# A nanobody interface on an HPr(Ser) kinase/phosphorylase N-terminal domain

The target was an HPr(Ser) kinase/phosphorylase N-terminal domain-containing protein from a Clostridiales bacterium, and the sequence used may represent only one domain of it.

Target sequence: MTVNKAINSLSLEIINLTDGDRNIDGGYTGDLLSWVMGKAFYGDAWITIMSNVNILAVSSLLDFSCIILAENVEISDELKAMAAQKGINLLRSEKSSYTLCTELGKLL

The binder was a nanobody (VHH) of 121 residues, numbered here sequentially along its chain.

Starting sequence: QVQLVESGGGLVQAGGSLRLSCAASGFTFSRYPMWWYRQAPGKEREWVAAINHRTGETWYADSVKGRFTISRDNAKNTVYLQMNSLKPEDTAVYYCNVRLTPHPGVGENYWGQGTQVTVSA

The site on the target comprised helical segments at Leu33–Lys39 and Asn54–Leu62, a loop from Ala40 to Asp44, and the neighbouring Asp25–Gly27. All structures and binding outcomes described here came from computation, not experiment. Each design was built on and compared with the reference, the best design up to that point.

## CDR1 and CDR3 around Leu62 and Phe41

Put simply, Pro33→Phe in CDR1 was predicted to make the binder hold the target far less tightly. The proline had rested against the target's Leu62, whereas the variant could not be placed reliably. An aromatic ring may have been too bulky for this spot.

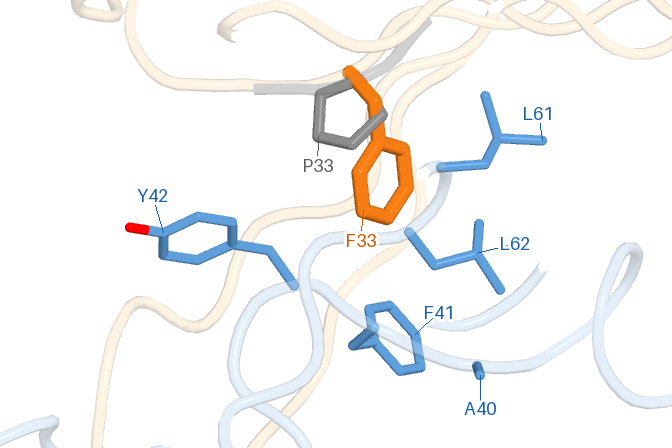
Pro33→Phe near Leu61 and Leu62, with the old side chain in gray, the new one in orange and target residues in blue. These views use one predicted model apiece and draw its polar contacts as dashes; the text counts only contacts that most of the models share.

In a word, the prediction for Glu108→Leu in CDR3 was neutral. Both side chains only grazed the target's Phe41, so exchanging a charge for a hydrophobic group probably had little to act on. The reference was unchanged.

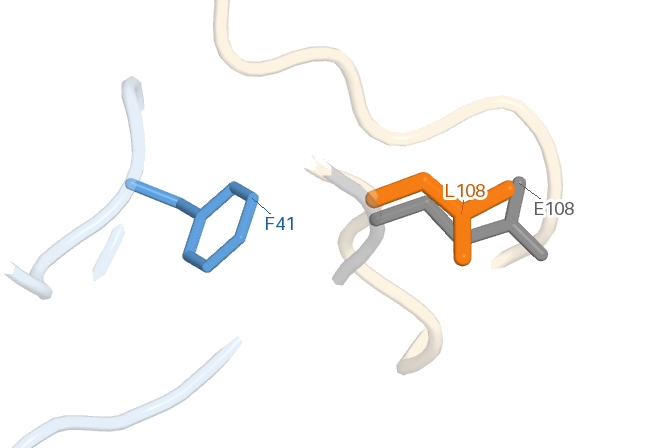
Glu108→Leu beside the target's Phe41.

The Thr101→Lys variant was predicted to bind more strongly than the reference, and replaced it. Threonine had simply lain against the target's Asp25. Lysine hydrogen-bonded to the Asp25 backbone, ran alongside Phe41 and formed a salt bridge with Asp44. Its long hydrocarbon stem and positive tip appeared well suited to an aromatic ring bordered by acids. Elsewhere, the binder's Trp59 gained contact with Leu61, while its Gly105 lost a backbone hydrogen bond to Asp25.

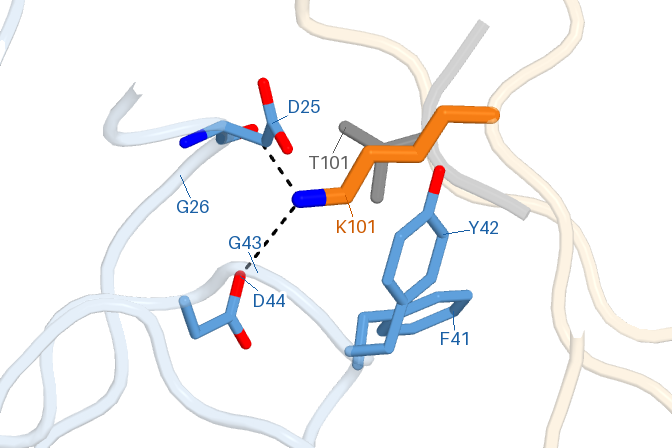
Thr101→Lys with the target's Asp25, Phe41 and Asp44.

## The surface facing Met37 and Leu61

Together, Pro33→Ser, Trp35→Met, Ala50→Phe and Trp59→Tyr were predicted to loosen binding greatly. In the reference, Trp35 had hydrogen-bonded to the target's Met37 backbone and met Leu62, Ala50 had met Leu61, and Trp59 had covered Met37, Asn54, Ala57 and Leu61; Pro33 was marginal. No dependable complex emerged. Reshaping so much hydrophobic surface plausibly spoiled the fit, although no single substitution could be blamed.

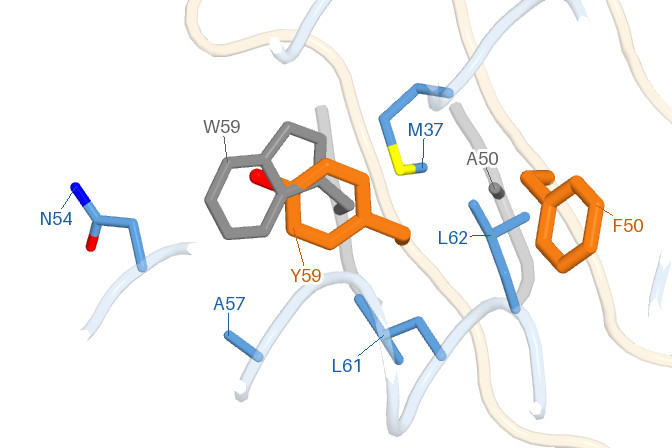
Trp59→Tyr and Ala50→Phe near the target's Met37, Ala57 and Leu61.

For Ala50→Ser with Asn109→His, the computed verdict was far worse. Ala50 had lain against the target's Leu61 and Asn109 had brushed Phe41, but the variant's position was uncertain. A hydroxyl beside leucine may have been unfavourable, though its effect could not be separated from that of the histidine.

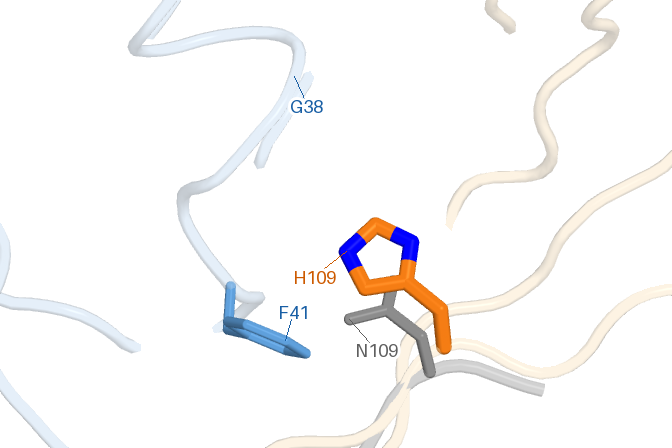
Asn109→His near the target's Gly38 and Phe41.

## CDR3 along the Gly38–Asp44 segment

The Gly107→Arg variant was expected to bind more strongly than the reference and was carried forward. Glycine had scarcely reached the target's Phe41, whereas arginine lay against the ring and formed a salt bridge with Asp44. The binder's Lys101 meanwhile exchanged its hydrogen bond to the Asp25 backbone for a salt bridge with that residue. A long cationic side chain again seemed to complement this patch.

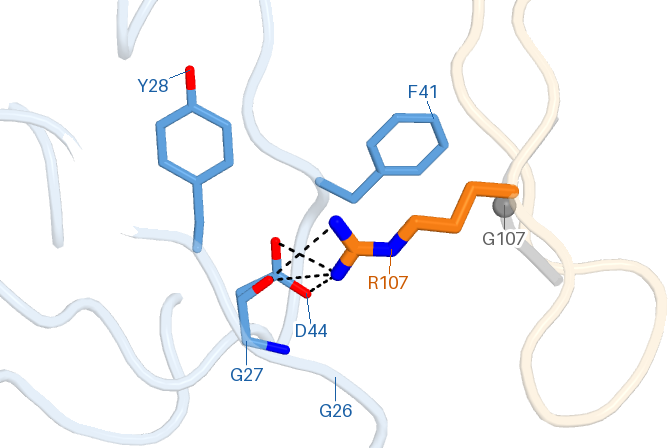
Gly107→Arg with the target's Phe41 and Asp44.

Arg99→Lys made the modelled binder hold less tightly and was not retained. Arginine had hydrogen-bonded to the backbone of the target's Met37, Gly38 and Ala40 and had touched Gly38, Lys39 and Phe41. Lysine kept only the Phe41 contact, probably because its amine could not span the carbonyls as a guanidinium group can. The binder's Trp35 and Trp47 also lost their hydrogen bonds to the target backbone, despite new packing by Pro33 and Trp35.

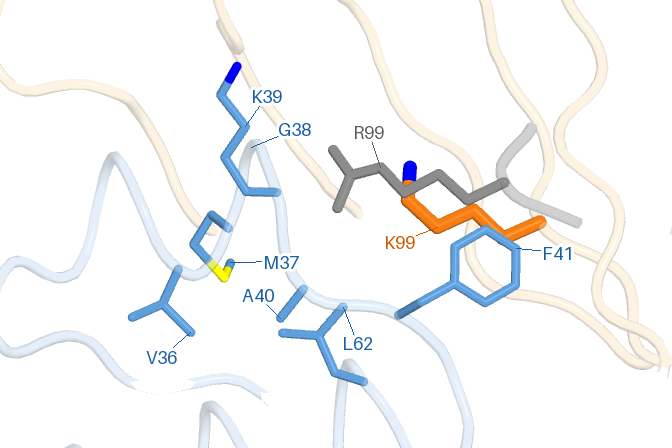
Arg99→Lys beside the target's Met37, Gly38, Ala40 and Phe41.

The prediction for Tyr32→Arg, Pro33→Ile, Arg99→Lys and Leu100→Ile together was, in a word, better, and this design became the reference. Ile33 settled against the target's Leu62, where proline had by then only skimmed Leu61. Arg32 preserved contact with Tyr42, Ile100 remained peripheral, and Lys99 again gave up arginine's hydrogen bonds. The binder's Lys101 lost its Asp25 salt bridge but gained hydrogen bonds to the Asp25 backbone and to Tyr42. Since Lys99 alone had been unfavourable, its partners apparently offset or altered its effect. Ile33 was a plausible but unproven contributor.

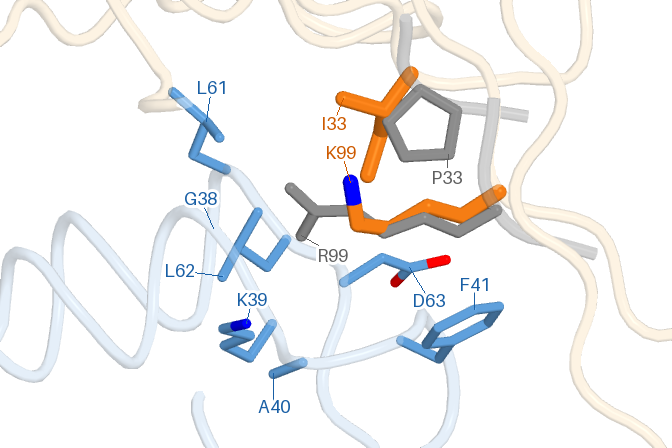
Arg99→Lys and Pro33→Ile with the target's Gly38, Phe41, Leu61 and Leu62.

## Position 35 opposite Leu62

The variant combining Trp35→Tyr and Glu57→Asp was predicted to bind more strongly and became the reference. Tyrosine kept the contact with the target's Leu62 but not the hydrogen bond to Met37. The shorter Asp57 gave up a hydrogen bond to Ser60 and a salt bridge with Lys86, and further contacts with Ser34, Tyr42 and Asp63 disappeared. In return, the binder's Ile33 reached Leu61 and its Tyr37 closed against Gly38. A smaller ring may have allowed closer seating, but the contacts did not clearly explain the gain.

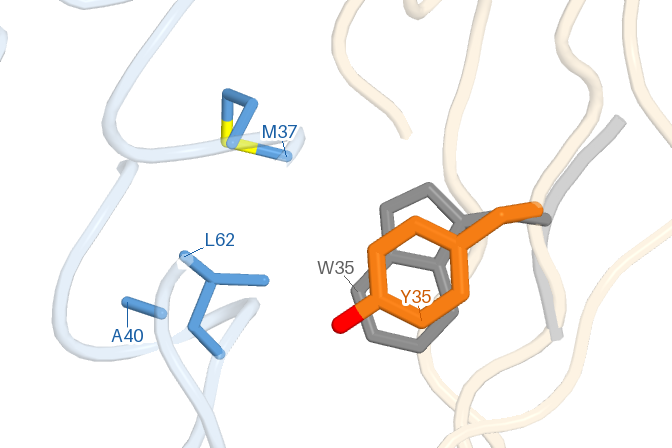
Trp35→Tyr among the target's Met37, Ala40 and Leu62.

Put simply, Tyr35→Leu with Ile100→Phe was predicted to weaken binding greatly. Leu35 met the target's Met37 instead of Leu62, and Phe100 stayed at the margin of Phe41. The binder's Ile33 lost Leu61 and its Trp47 lost Ser34 and Gly38, although its Arg54 regained a salt bridge with Asp63. The pattern suggested poorer seating of the hydrophobic face, which either substitution might have caused.

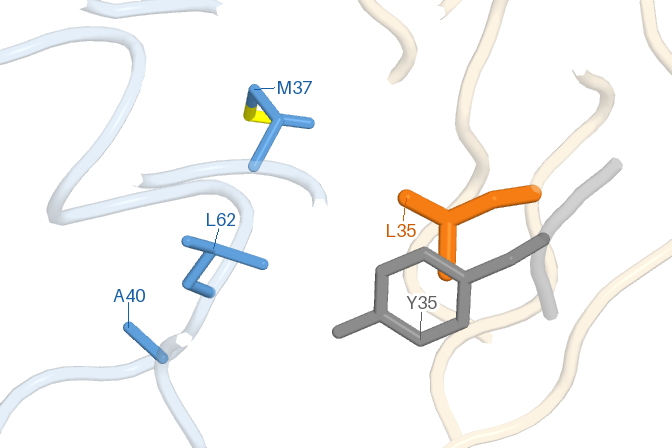
Tyr35→Leu with the target's Met37, Ala40 and Leu62.

## CDR2 and the surroundings of Phe41

The computed verdict on Asn52→Glu with Asn109→Tyr was far worse. Asn52 had touched the target's Leu61 and hydrogen-bonded to its backbone, while Asn109 had been at the fringe of Phe41. The variant found no convincing placement. A carboxylate facing a backbone carbonyl, or added bulk at position 109, could have been responsible.

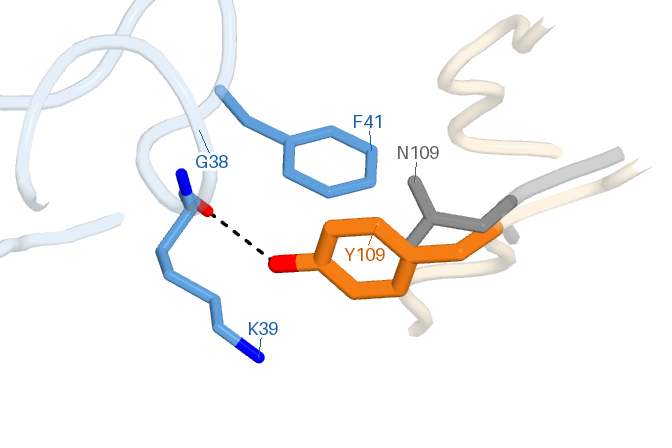
Asn109→Tyr near the target's Gly38, Lys39 and Phe41.

The Ile100→Leu variant was predicted to bind about as strongly as the reference, which was kept. Both isomers made only glancing contact with the target's Phe41 and Tyr42, so their branching apparently mattered little.

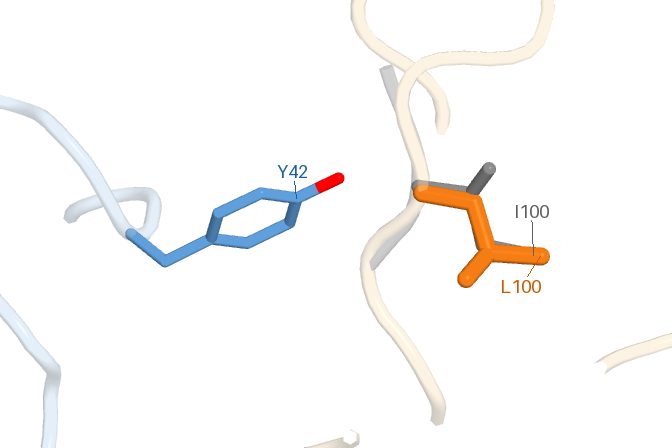
Ile100→Leu beside the target's Tyr42.

Asn52→Ala, Lys99→Asp, Arg107→Met and Asn109→Met together left the binder with a much weaker predicted hold. No reliable arrangement was obtained. The substitutions removed the groups that had bonded to the target's Leu61 backbone, Gly38 backbone and Asp44, respectively, and altered a peripheral Phe41 contact. Replacing two positive charges with an acid and a neutral residue probably suited the acidic patch poorly.

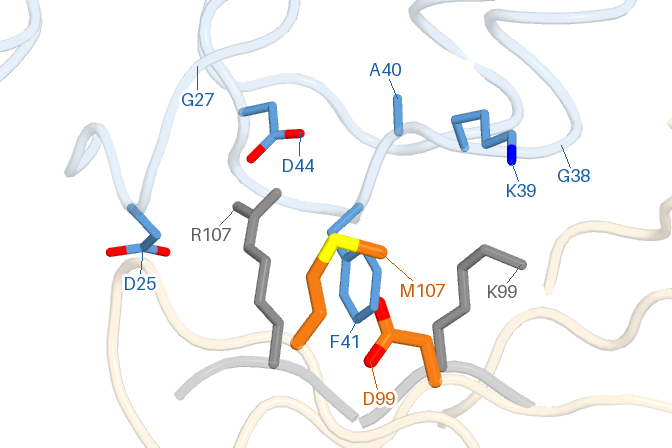
Arg107→Met and Lys99→Asp, laid onto the earlier design's pose, near the target's Gly38, Phe41 and Asp44.

Summed up in a word, the prediction for Asn52→Gly was neutral, and the reference stood. Glycine lost the hydrogen bond to the target's Leu61 and nearly all contact with it. Asparagine's interactions therefore seemed dispensable, and their loss alone was unlikely to explain the earlier results with glutamate or alanine.

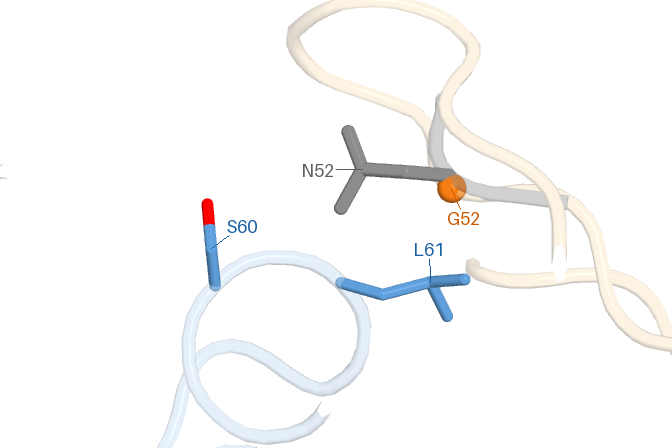
Asn52→Gly beside the target's Ser60 and Leu61.

The variant pairing Asn52→Gly with Asn109→Phe was expected to bind less strongly than the reference. Gly52 again hardly reached the target's Leu61, while Phe109 made fuller contact with Phe41 than asparagine had. Because Gly52 alone was neutral, the decline pointed to Phe109, at least in this background. The contacts offered no reason for it.

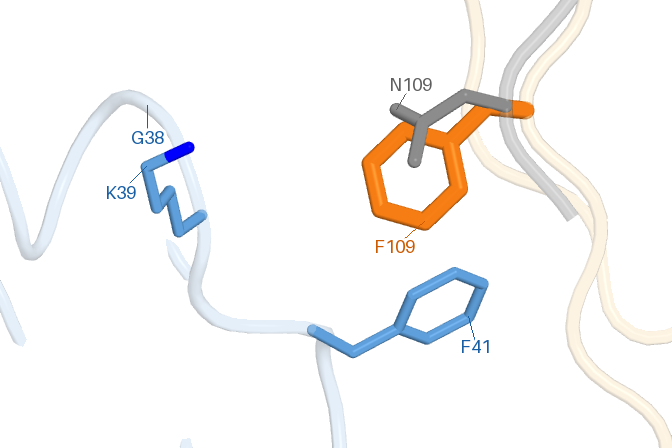
Asn109→Phe with the target's Gly38, Lys39 and Phe41.

In combination, Tyr35→Leu, Asp57→Phe, Lys99→Gln and Arg107→Ile were predicted to loosen binding greatly. The variant had no well-defined position on the target. It lacked the ring that had met Leu62 and two positive charges beside Phe41, including a salt-bridge partner of Asp44, and it added bulk near Ser60. Any of these changes might have contributed.

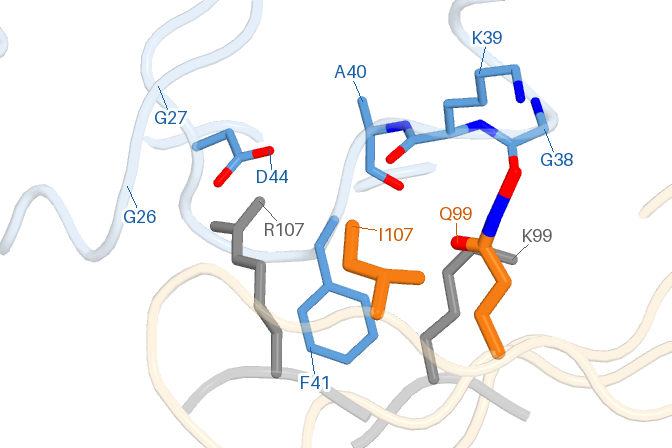
Lys99→Gln and Arg107→Ile near the target's Gly38, Phe41 and Asp44.

For Thr58→Lys in CDR2, the computed verdict was neutral, and it was not adopted. Both residues only skirted the target's Leu61. Unlike the lysine at position 101, this one gained no acidic partner.

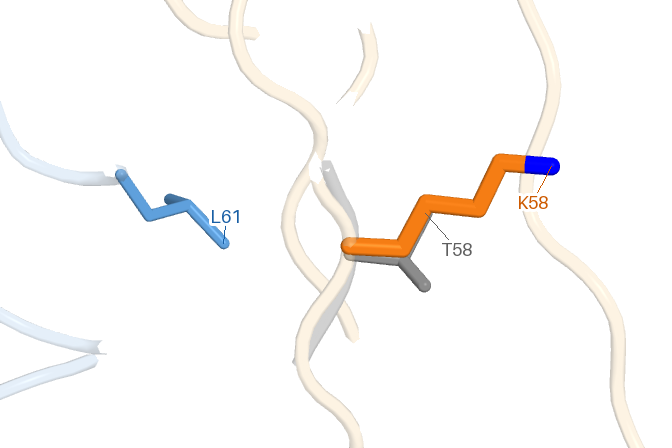
Thr58→Lys beside the target's Leu61.

The variant with Tyr35→Phe, Asp57→Glu, Ile100→Leu and Asn109→His was predicted to bind far less strongly than the reference. Phe35 retained the target's Leu62, Glu57 recovered its bonds to Ser60 and Lys86, Leu100 remained peripheral, and His109 moved against Phe41. The binder's Lys99 gained a hydrogen bond to the Ala40 backbone, while its Ile33 lost Leu61. These mostly additive contacts did not account for the large decline, and only Leu100 had been tested alone.

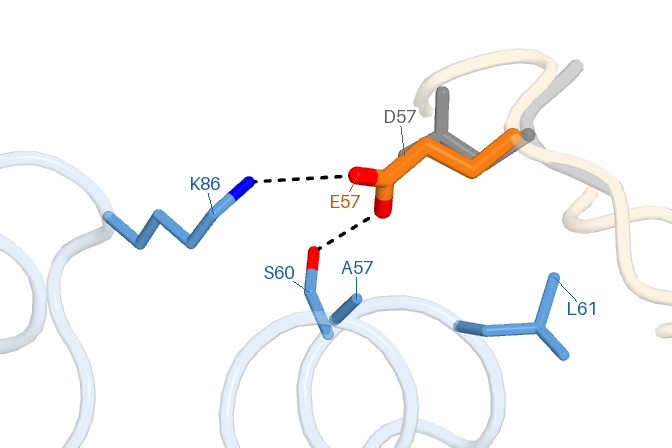
Asp57→Glu with the target's Ser60, Leu61 and Lys86.

Put simply, Asp57→Glu, Lys99→Arg, Lys101→Thr and Arg107→Gly, all returns to starting residues, were predicted to weaken binding greatly. No trustworthy complex resulted. The loss of Lys101 and Arg107, which had both met the target's Phe41 and Asp44, was the likeliest cause, since each had been favourable when introduced alone.

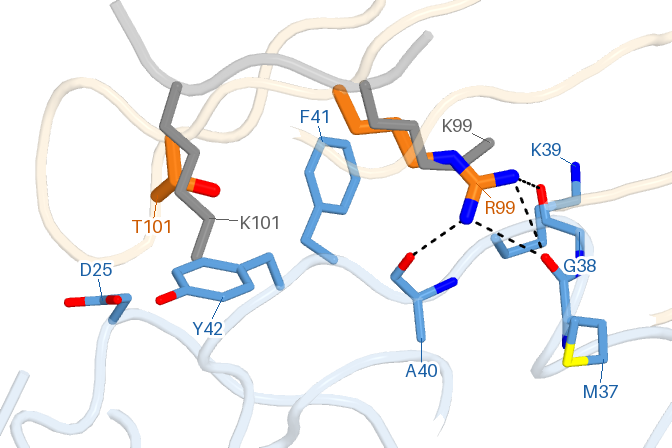
Lys99→Arg and Lys101→Thr near the target's Asp25, Gly38, Phe41 and Tyr42.

## The assembled interface

The best design overall carried Tyr32→Arg, Pro33→Ile, Trp35→Tyr, Glu57→Asp, Arg99→Lys, Leu100→Ile, Thr101→Lys and Gly107→Arg. It was predicted to bind far better than the starting nanobody, with a confidently modelled interface.

Final sequence: QVQLVESGGGLVQAGGSLRLSCAASGFTFSRRIMYWYRQAPGKEREWVAAINHRTGDTWYADSVKGRFTISRDNAKNTVYLQMNSLKPEDTAVYYCNVKIKPHPGVRENYWGQGTQVTVSA

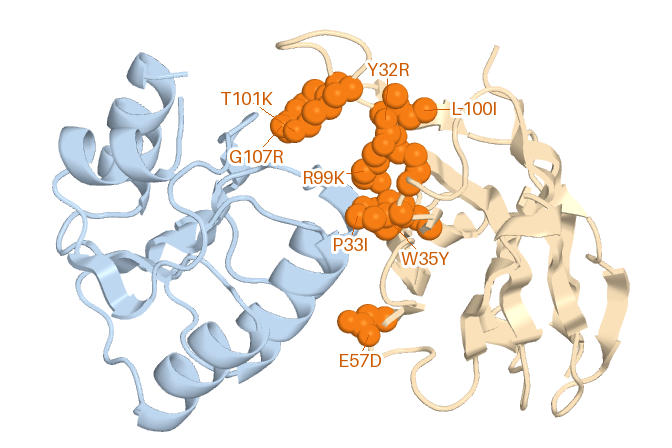
The whole final complex, with the target in pale blue, the binder in pale orange and side chains that differ from the start as orange spheres.

The predictions most clearly favoured long, positively charged side chains at binder positions 101 and 107, able to lie against the target's Phe41 and pair with Asp44. Position 99 supplied a further cation beside the Gly38 backbone, with lysine favoured only alongside other substitutions.

The rest of the interface was largely hydrophobic. The favoured combination placed the binder's Ile33 and Tyr35 against the target's Leu61 and Leu62 patch, while the retained Tyr37, Trp47 and Trp59 covered the helical surface around Met37, Gly38 and Ala57. Positions 52, 58, 100 and 108 each tolerated the one substitution tested there alone.

The predictions argued against phenylalanine at position 33 and against removing the CDR3 positive charges. Designs that replaced Tyr35, Ala50 or Asn109 also fared poorly, although always with other changes present. Additional contacts, even a salt bridge, did not by themselves ensure stronger predicted binding.